A phenylalanine on a β-strand, neighboured by helices bearing leucines and arginines, marks the site studied here on a PepSY domain-containing protein from Burkholderiales. A 92-residue minibinder meets this surface mainly through its second and fourth helices.

Target sequence: MLAMLLATTGLAALSLWPATSDAGDNDHELARQALRQGQVLPLRTVLDQVEQQYQGQVIKVEFDREDGRFVYEIRLLQNDGKVVKLEIDASNGSLISMKRKK

Starting binder: SEEAAKAFIGRVTDELAEKVKKGEISHSQAIVRMGVALSKFAVGKTEEEGEQIAKLAAEALEKEIPGLKLSKKEQYALELMAESGSAEYQNQ

Structure prediction before any mutation:
């Protein structure tokens, strides 16, 4: 007669790491981490692509986080003299919005 | 080195300030051009060096170009441009 006691103790350690990030610098630090991990495109690369694709010269660049996404906000003076504002998804380079300025 | 970075930033800032004074470029264009210059200069620098160089450049632009102020979003973009150059060499 073989009796085996199998005690299976399921350790369900649901530990949630507390959010340690505070203050207005959090979005910038998250963007830096994303850049290092290859999760956002380098801004210099995006600027080059935008100038070629939209036939213009970048005249203003801003970084922002909108709706949980990293966004490059780019103002471009096109070769025909028109100014457009582009919002580019920093993760994949896709156009979020385009608005004519002036 | 920090001394070399300050000299580089000083030269670029002086050039941009003259172009702004002549009306050839706007304040925002000066910021973009500084960012492009930093992305080239920061090649081979560490991530921390790239960030520090960008902060020095923002200070120089605001000090030397009358009325120029980087918005928070512009300063983030400038720092990311400098750090983009640094990131290419982090894995070497």
């Amino acid at each position: 007669m073989l009796a085996m006691l199998l005690a299976t103790t399921g350790l369900a350690a649901l530990s949630l790491w507390p959010a340690t990030s505070d203050a207005g610098d959090n979005d910038h630090e998250l963007a830096r981490q994303a850049l290092r991990q290859g999760q956002v495109l380098p801004l210099r690369t995006v600027l080059d692509q935008v100038e070629q694709q939209y036939q213009g010269q970048v005249i203003k660049v801003e970084f922002d986080r909108e709706d949980g996404r990293f966004v490059y906000e780019i103002r471009l003076l096109q070769n025909d003299g028109k100014v457009v504002k582009l919002e580019i998804d920093a993760s994949n380079g896709s156009l979020i919005s385009m608005k004519r300025k002036k | 080195s920090e001394e070399a970075a300050k000299a580089f930033i000083g030269r670029v800032t002086d050039e941009l300030a003259e172009k702004v004074k002549k009306g050839e470029i706007s304040h925002s264009q000066a910021i973009v051009r500084m960012g492009v210059a930093l992305s080239k200069f920061a090649v081979g620098k560490t991530e921390e060096e790239g960030e520090q160089i960008a902060k020095l450049a923002a200070e120089a632009l605001e000090k030397e170009i009358p009325g120029l102020k980087l918005s928070k979003k512009e300063q983030y973009a400038l720092e990311l441009m400098a750090e983009s150059g640094s990131a290419e060499y982090q894995n070497q």

All structures and binding outcomes are computed rather than measured. Each mutant of the binder is built on and compared with the baseline, the best design so far, and its changes carry forward only where stated.

## Mutant 1: S28A/Q29G

In binder helix 2, Ser28 and Gln29 both hydrogen-bond to the backbone of target Ile59, and Ser28 also rests against target Lys60. Applied to this binder, S28A/Q29G is predicted to be highly detrimental to binding. No reliable bound arrangement emerges. Losing the serine hydroxyl or loosening the helix with glycine could each be responsible.

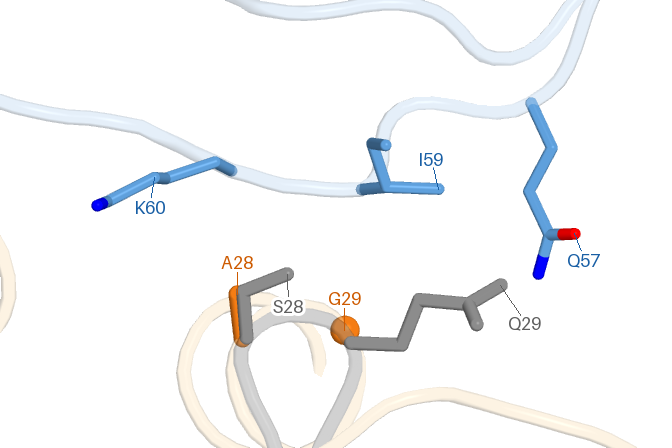
S28A/Q29G near target Gln57, Ile59 and Lys60, with old side chains gray, new ones orange and target residues blue. Dashes in these pictures mark polar contacts in a single prediction; some don't hold up in repeat predictions, and the text doesn't count them.

## Mutant 2: E51D/S71R

Binder Glu51, in helix 3, forms a salt bridge with target Arg32, while loop residue Ser71 grazes target Glu62. E51D/S71R is expected to leave the strength of the complex essentially unchanged. Asp51 keeps the bridge, suggesting that a shorter acid suffices. Arg71 sits near the like charge of target Lys60, a cost that new salt bridges elsewhere may offset.

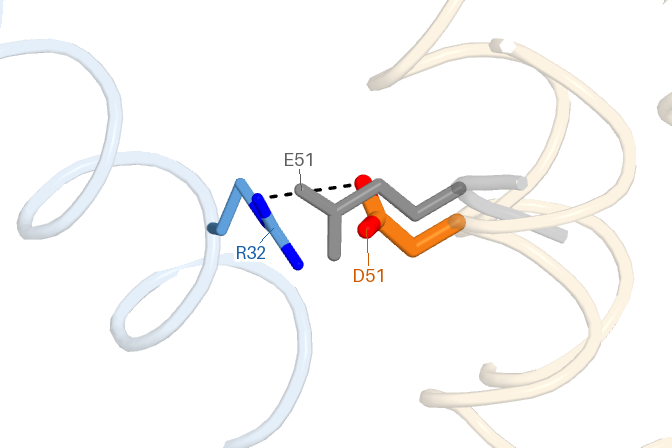
E51D beside target Arg32.

## Mutant 3: E51W/L80W/E83W

Binder Glu51 and Glu83 both pair with target Arg32, and Leu80, in helix 4, lies against target Ala31 and Phe63. Set against the baseline, E51W/L80W/E83W is a weaker binder in the prediction. Trp80 reaches further, to target Leu35, Val40 and Tyr72, and the other tryptophans contact Arg32. The added packing apparently fails to repay the loss of the salt bridges.

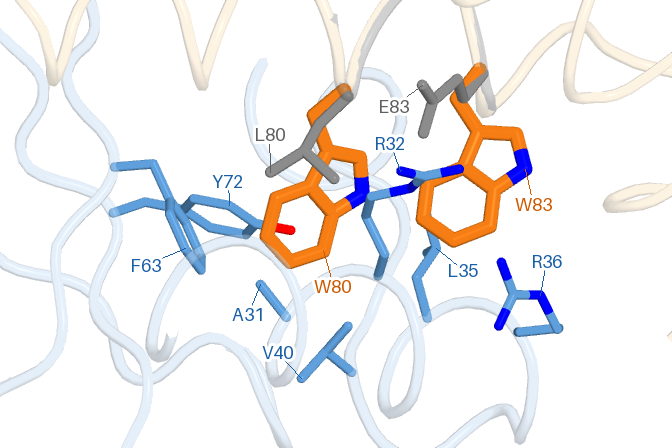
L80W/E83W near target Arg32, Leu35, Phe63 and Tyr72, with the old binder laid onto the new pose.

## Mutant 4: E47A/A77I

Glu47, in a binder loop, bridges to target Arg32 and Arg36, while Ala77 in helix 4 sits against target Val61 and Glu62. As far as modelled binding goes, E47A/A77I is severely detrimental. The binder has no dependable placement. A branched side chain may crowd the target strand, although the removal of an acid could also contribute.

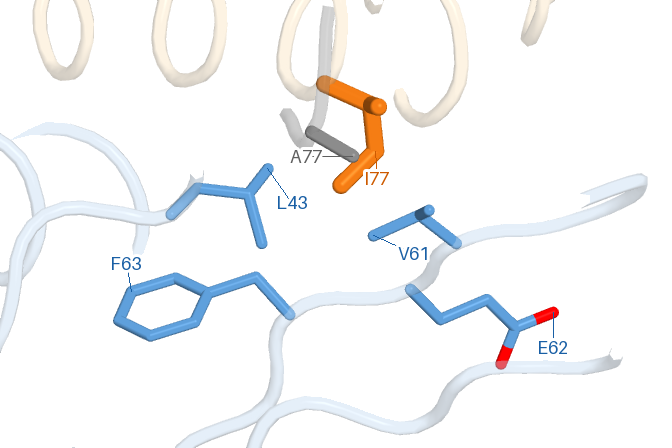
A77I near target Leu43, Val61, Glu62 and Phe63.

## Mutant 5: Y76I/E83Q

In binder helix 4, Tyr76 contacts target His28 and Phe63 and hydrogen-bonds to the Gly24 backbone, while Glu83 pairs with target Arg32. The Y76I/E83Q substitution enhances predicted affinity and becomes the baseline. Ile76 packs against target Asp27, His28 and Phe63, whereas Gln83 only brushes Arg32 and Leu35. The binder shifts, and its Glu79 gains a salt bridge to target Arg32. The smaller isoleucine may permit better seating, but neither change is tested alone.

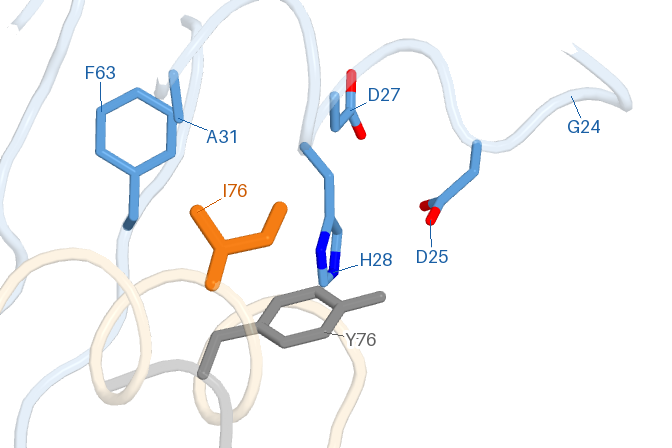
Y76I near target Gly24, Asp27, His28 and Phe63.

## Mutant 6: E74M/A77L

Binder Glu74 and Ala77 face the target strand from helix 4, the first touching Lys60 and the second Val61 and Glu62. Applied to this baseline, E74M/A77L is predicted to harm binding greatly. No well-defined complex results. Enlarging Ala77 may again hold the helix off the strand, though the loss of the Glu74 charge cannot be excluded.

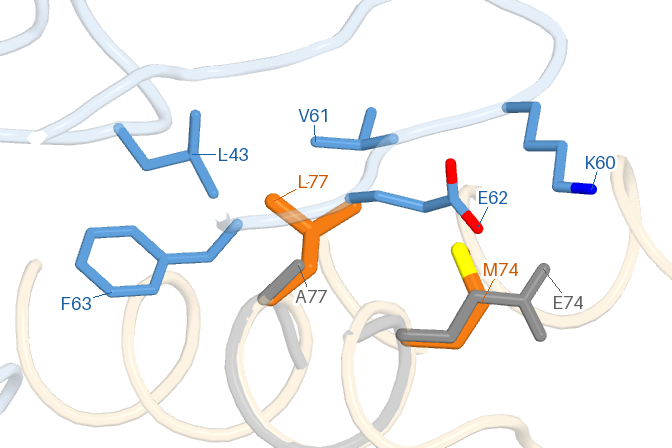
E74M/A77L laid onto the earlier design's pose, near target Lys60, Val61 and Glu62.

## Mutant 7: E79T/S86L

Binder Glu79, in helix 4, hydrogen-bonds to target His28 and pairs with Arg32, while loop residue Ser86 has no stable target contact. E79T/S86L is expected to weaken the complex. Thr79 rests against His28 but makes neither polar interaction, and Leu86 finds no lasting partner. The likely cost is the loss of a long acid able to reach both target residues.

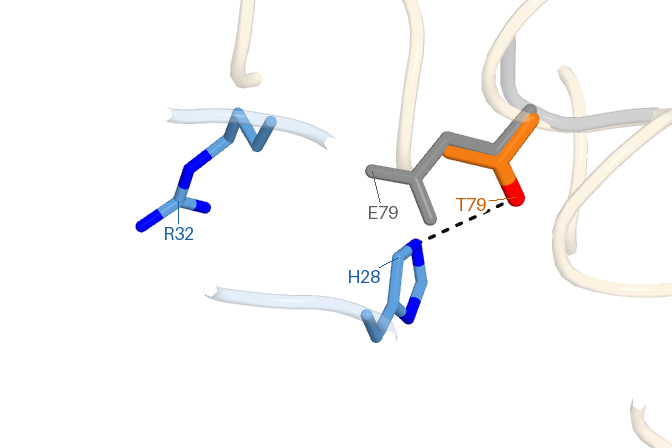
E79T beside target His28 and Arg32.

## Mutant 8: Q83L

Binder Gln83 makes only glancing contact with target Arg32 and Leu35. The Q83L mutant is computed to be a stronger binder than the baseline and replaces it. Leu83 packs against both residues, and binder Tyr89 gains contact with target Leu35. A nonpolar side chain probably suits the surface formed by that leucine and the aliphatic stem of the arginine.

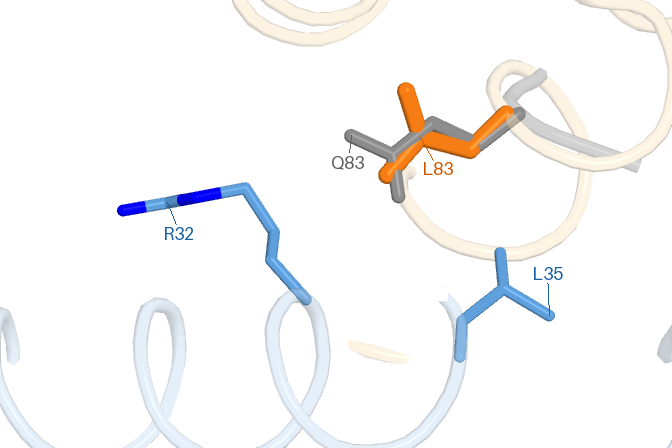
Q83L beside target Arg32 and Leu35.

## Mutant 9: R33E/I76F/Y89R

Binder Arg33, in helix 2, skims target Gln57; Ile76 contacts target Asp27, His28 and Phe63; and loop residue Tyr89 lies on target Leu35 and Arg36. R33E/I76F/Y89R in the binder sharply weakens predicted binding. Glu33 remains peripheral, Phe76 loses Asp27, and Arg89 has no persistent contact. A poorly fitting ring at position 76 is one plausible cause among the three changes.

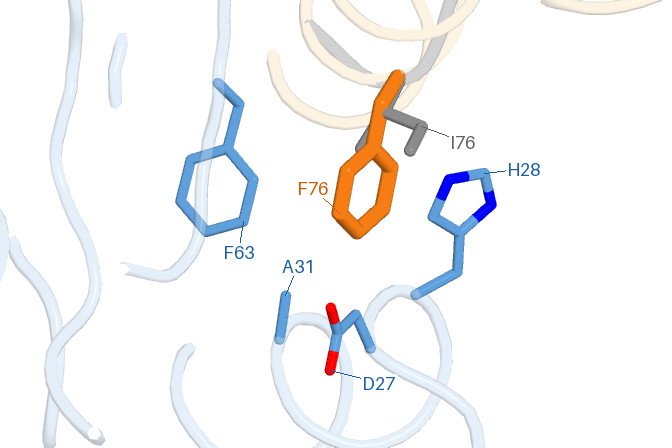
I76F near target Asp27, His28, Ala31 and Phe63, with the old binder laid onto the new pose.

## Mutant 10: S28W/K73R/A77F

All three binder positions line the target strand. Ser28 bonds to the backbone of target Ile59, Lys73 makes a main-chain hydrogen bond with target Phe63 and a salt bridge with Asp64, and Ala77 meets target Val61 and Glu62. For computed binding, S28W/K73R/A77F is strongly detrimental. No credible docking remains. Since arginine preserves the charge, the two bulky aromatics are the likelier obstacles.

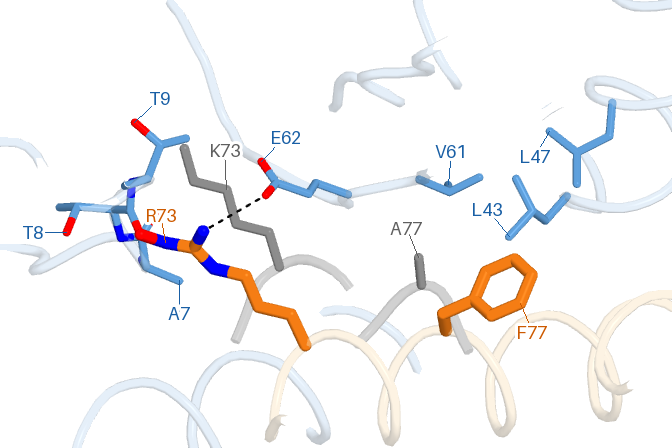
K73R/A77F with target Leu43, Leu47, Val61 and Glu62.

## Mutant 11: S84E

Ser84, late in binder helix 4, hydrogen-bonds to the backbone of target Leu43. The S84E substitution is roughly neutral with respect to predicted affinity. Glu84 bonds to the backbones of target Leu43 and Arg44 and packs against Leu35, Pro42 and Leu43. Binder Leu80 and Met81 lose some packing, which may cancel the gain.

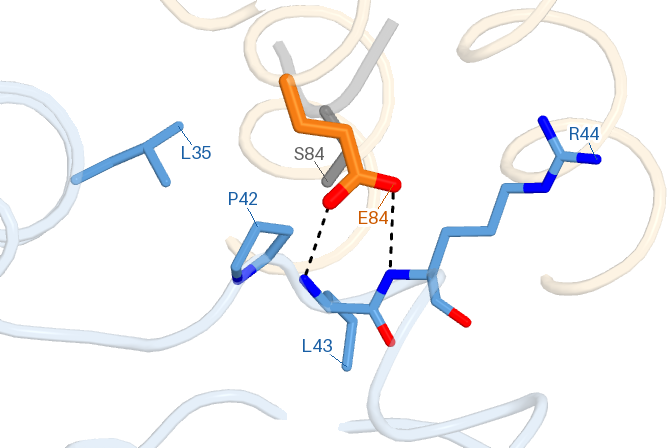
S84E near target Leu35, Pro42, Leu43 and Arg44.

## Mutant 12: I76W

Binder Ile76 sits against target Asp27, His28 and Phe63. Applied to this binder, I76W is predicted to be very damaging to binding. Trp76 touches the same residues, but binder Leu80 loses target Leu43 and binder Tyr89 loses target Leu35. The large ring probably disturbs the seating of helix 4, consistent with the result for the Phe76 mutant.

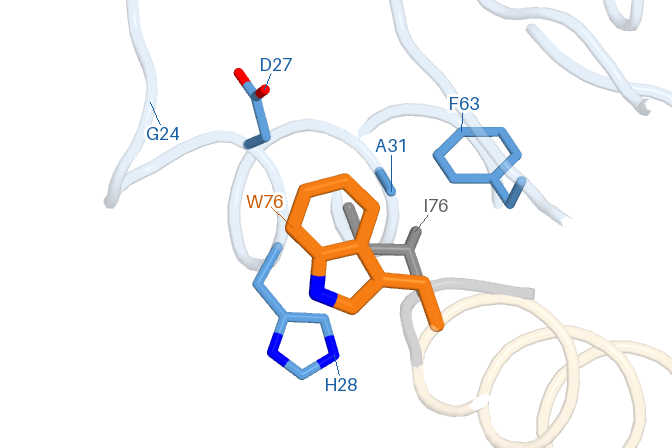
I76W near target Asp27, His28, Ala31 and Phe63.

## Mutant 13: V32M/E47W/L83W

Binder Val32, in helix 2, contacts target Val58 and Lys60; Glu47 pairs with target Arg36; and Leu83 covers target Arg32 and Leu35. V32M/E47W/L83W is expected to weaken the complex substantially. Each larger side chain touches more of the target, but the Arg36 bridge disappears, as do hydrogen bonds from binder Gln29 to target Ile59 and binder Ser39 to target Arg44. Bulk seems to displace these polar anchors.

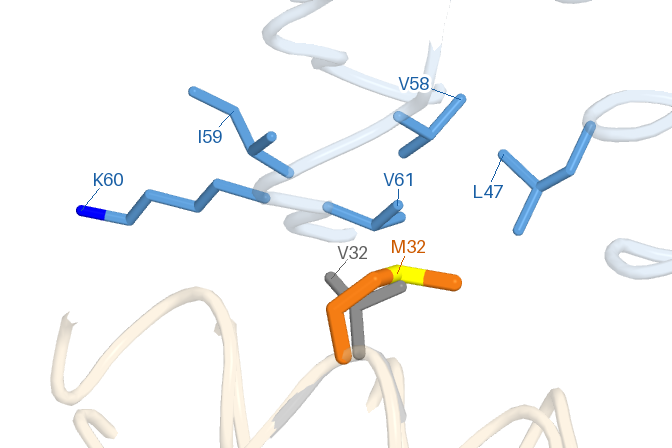
V32M near target Leu47, Val58, Ile59 and Val61.

## Mutant 14: E74W

In this baseline, binder Glu74 only lightly touches target Lys60, Val61 and Glu62. By comparison, the E74W mutant is modelled as a far weaker binder. Its position on the target cannot be assigned with confidence. Sparse contact evidently need not mean spare room: the indole may not fit beside the strand, or the acid may matter near Lys60.

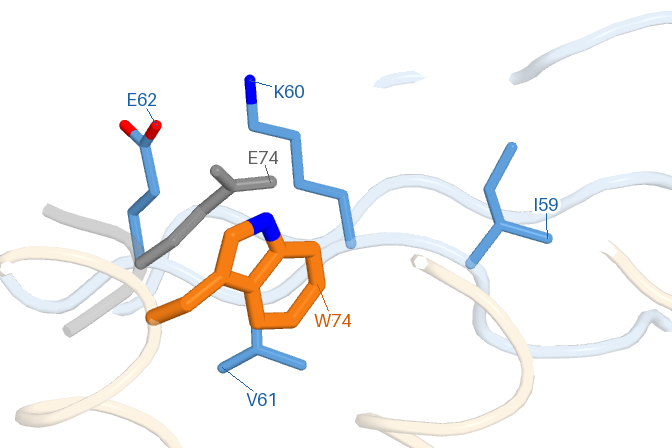
E74W near target Ile59, Lys60, Val61 and Glu62.

## Mutant 15: V32Y/E74N

Binder Val32 rests on target Val58 and Lys60, and Glu74 skirts the same strand. V32Y/E74N in the binder greatly weakens computed binding. Asn74 gains a hydrogen bond to the backbone of target Val61, but Tyr32 retains only Val58, and binder Ser28 and Ser39 lose their bonds to target Ile59 and Arg44. Tyrosine may push helix 2 out of place, although the missing acid could also matter.

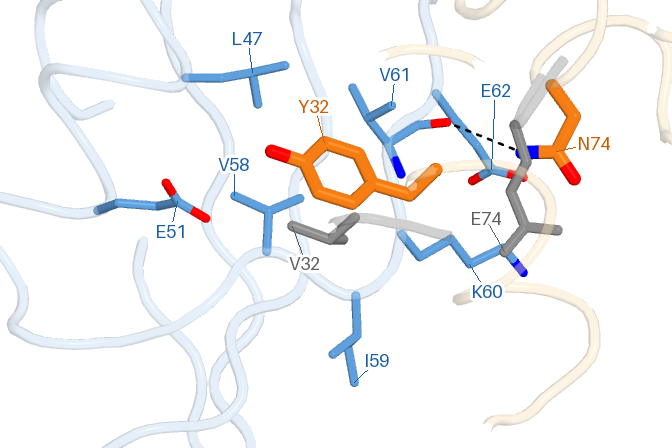
V32Y/E74N near target Val58, Ile59, Lys60 and Val61.

## Mutant 16: H27P/Y89K

Binder His27, in helix 2, has no sustained target contact, while Tyr89 lies on target Leu35 and Arg36. As far as predicted binding goes, H27P/Y89K is about neutral. Neither new residue steadily engages the target. The tyrosine's packing therefore appears dispensable, making its loss a less likely explanation for mutant 9.

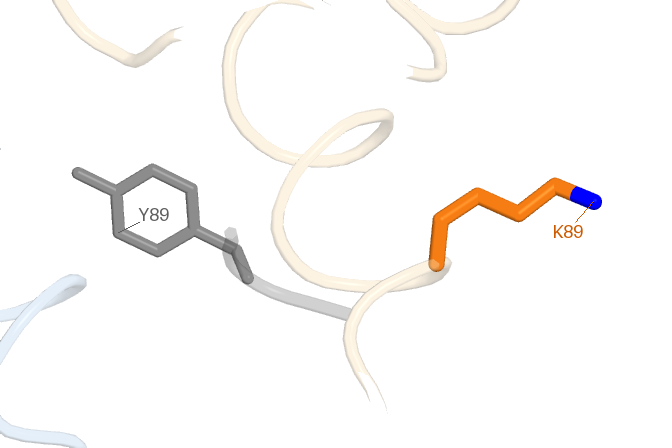
Y89K, with the old binder laid onto the new pose and no target residue close enough to draw.

## Mutant 17: E51K/L80F/L83K

Binder Glu51 pairs with target Arg32, Leu83 covers target Arg32 and Leu35, and Leu80 nestles among target Ala31, Leu35, Leu43 and Phe63. The E51K/L80F/L83K substitution drastically reduces expected affinity. No trustworthy bound structure is obtained. Both lysines probably repel Arg32, and phenylalanine may overfill the space that leucine occupies.

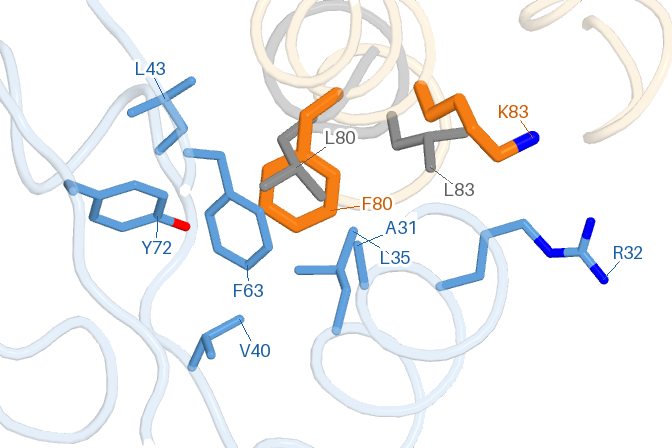
L80F/L83K near target Ala31, Arg32, Leu35, Leu43 and Phe63.

## Mutant 18: K40D/Q75S/M81L

Binder Lys40, in helix 2, grazes target Arg44. In helix 4, Gln75 brushes target His28, and Met81 contacts target Leu43, Arg44 and Leu47. Applied to this binder, K40D/Q75S/M81L is predicted to benefit binding, and it becomes the baseline. Asp40 forms a salt bridge with Arg44, Ser75 hydrogen-bonds to His28 as binder Glu79 gives up that bond, and Leu81 keeps the methionine's partners. Turning repulsion into attraction at Arg44 is a plausible explanation, though the three contributions are not separated.

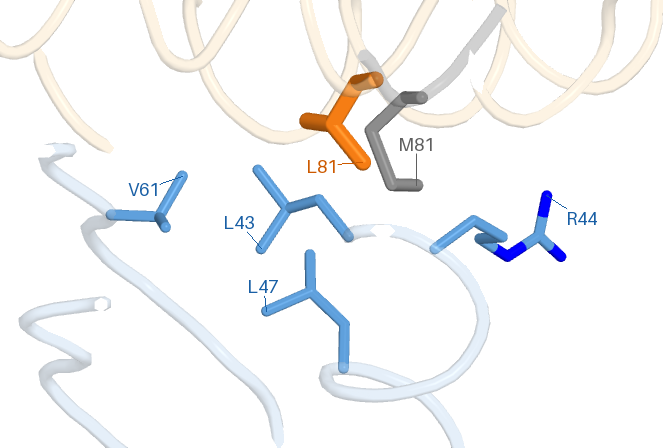
M81L near target Leu43, Arg44, Leu47 and Val61.

## Overall design and target preferences

The best design carries K40D/Q75S/Y76I/M81L/E83L and is predicted to bind far better than the starting binder.

Final binder: SEEAAKAFIGRVTDELAEKVKKGEISHSQAIVRMGVALSDFAVGKTEEEGEQIAKLAAEALEKEIPGLKLSKKESIALELLALSGSAEYQNQ

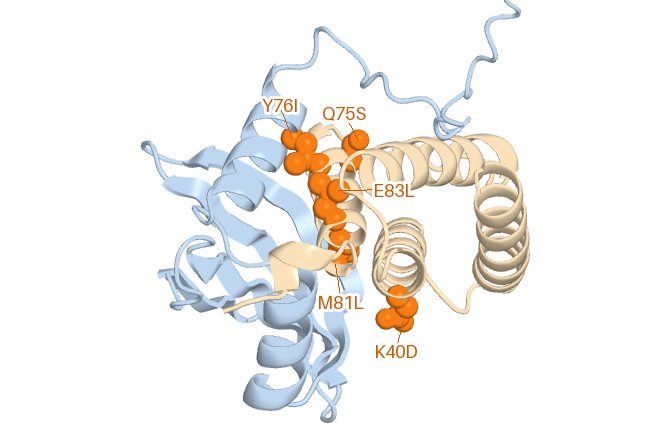
The whole final complex, with the target pale blue, the binder pale orange and side chains that differ from the start as orange spheres.

The predictions favor medium-sized aliphatic side chains along binder helix 4. Ile76 and Leu80 meet target Phe63, Leu81 covers target Leu43 and Leu47, and Leu83 lies on target Arg32 and Leu35. Around this core, they favor complementary charges: binder Glu51 and Glu79 for target Arg32, Glu47 for Arg36 and Asp40 for Arg44, with binder Lys72 and Lys73 facing target Asp27 and Asp64. Hydrogen bonds appear to set the alignment, from binder Ser28, Gln29, Lys73 and Ser84 to the target backbone, and from binder Ser39 and Ser75 to target Arg44 and His28.

Along the target strand, the predictions favor keeping binder Ser28, Val32 and Ala77 compact and retaining Glu74, although the evidence for the first three comes only from combined changes. They disfavor tryptophan at binder positions 74 and 76 most clearly. More tentatively, they argue against positive charge beside target Arg32 and against bulk that adds packing at the expense of salt bridges or backbone hydrogen bonds.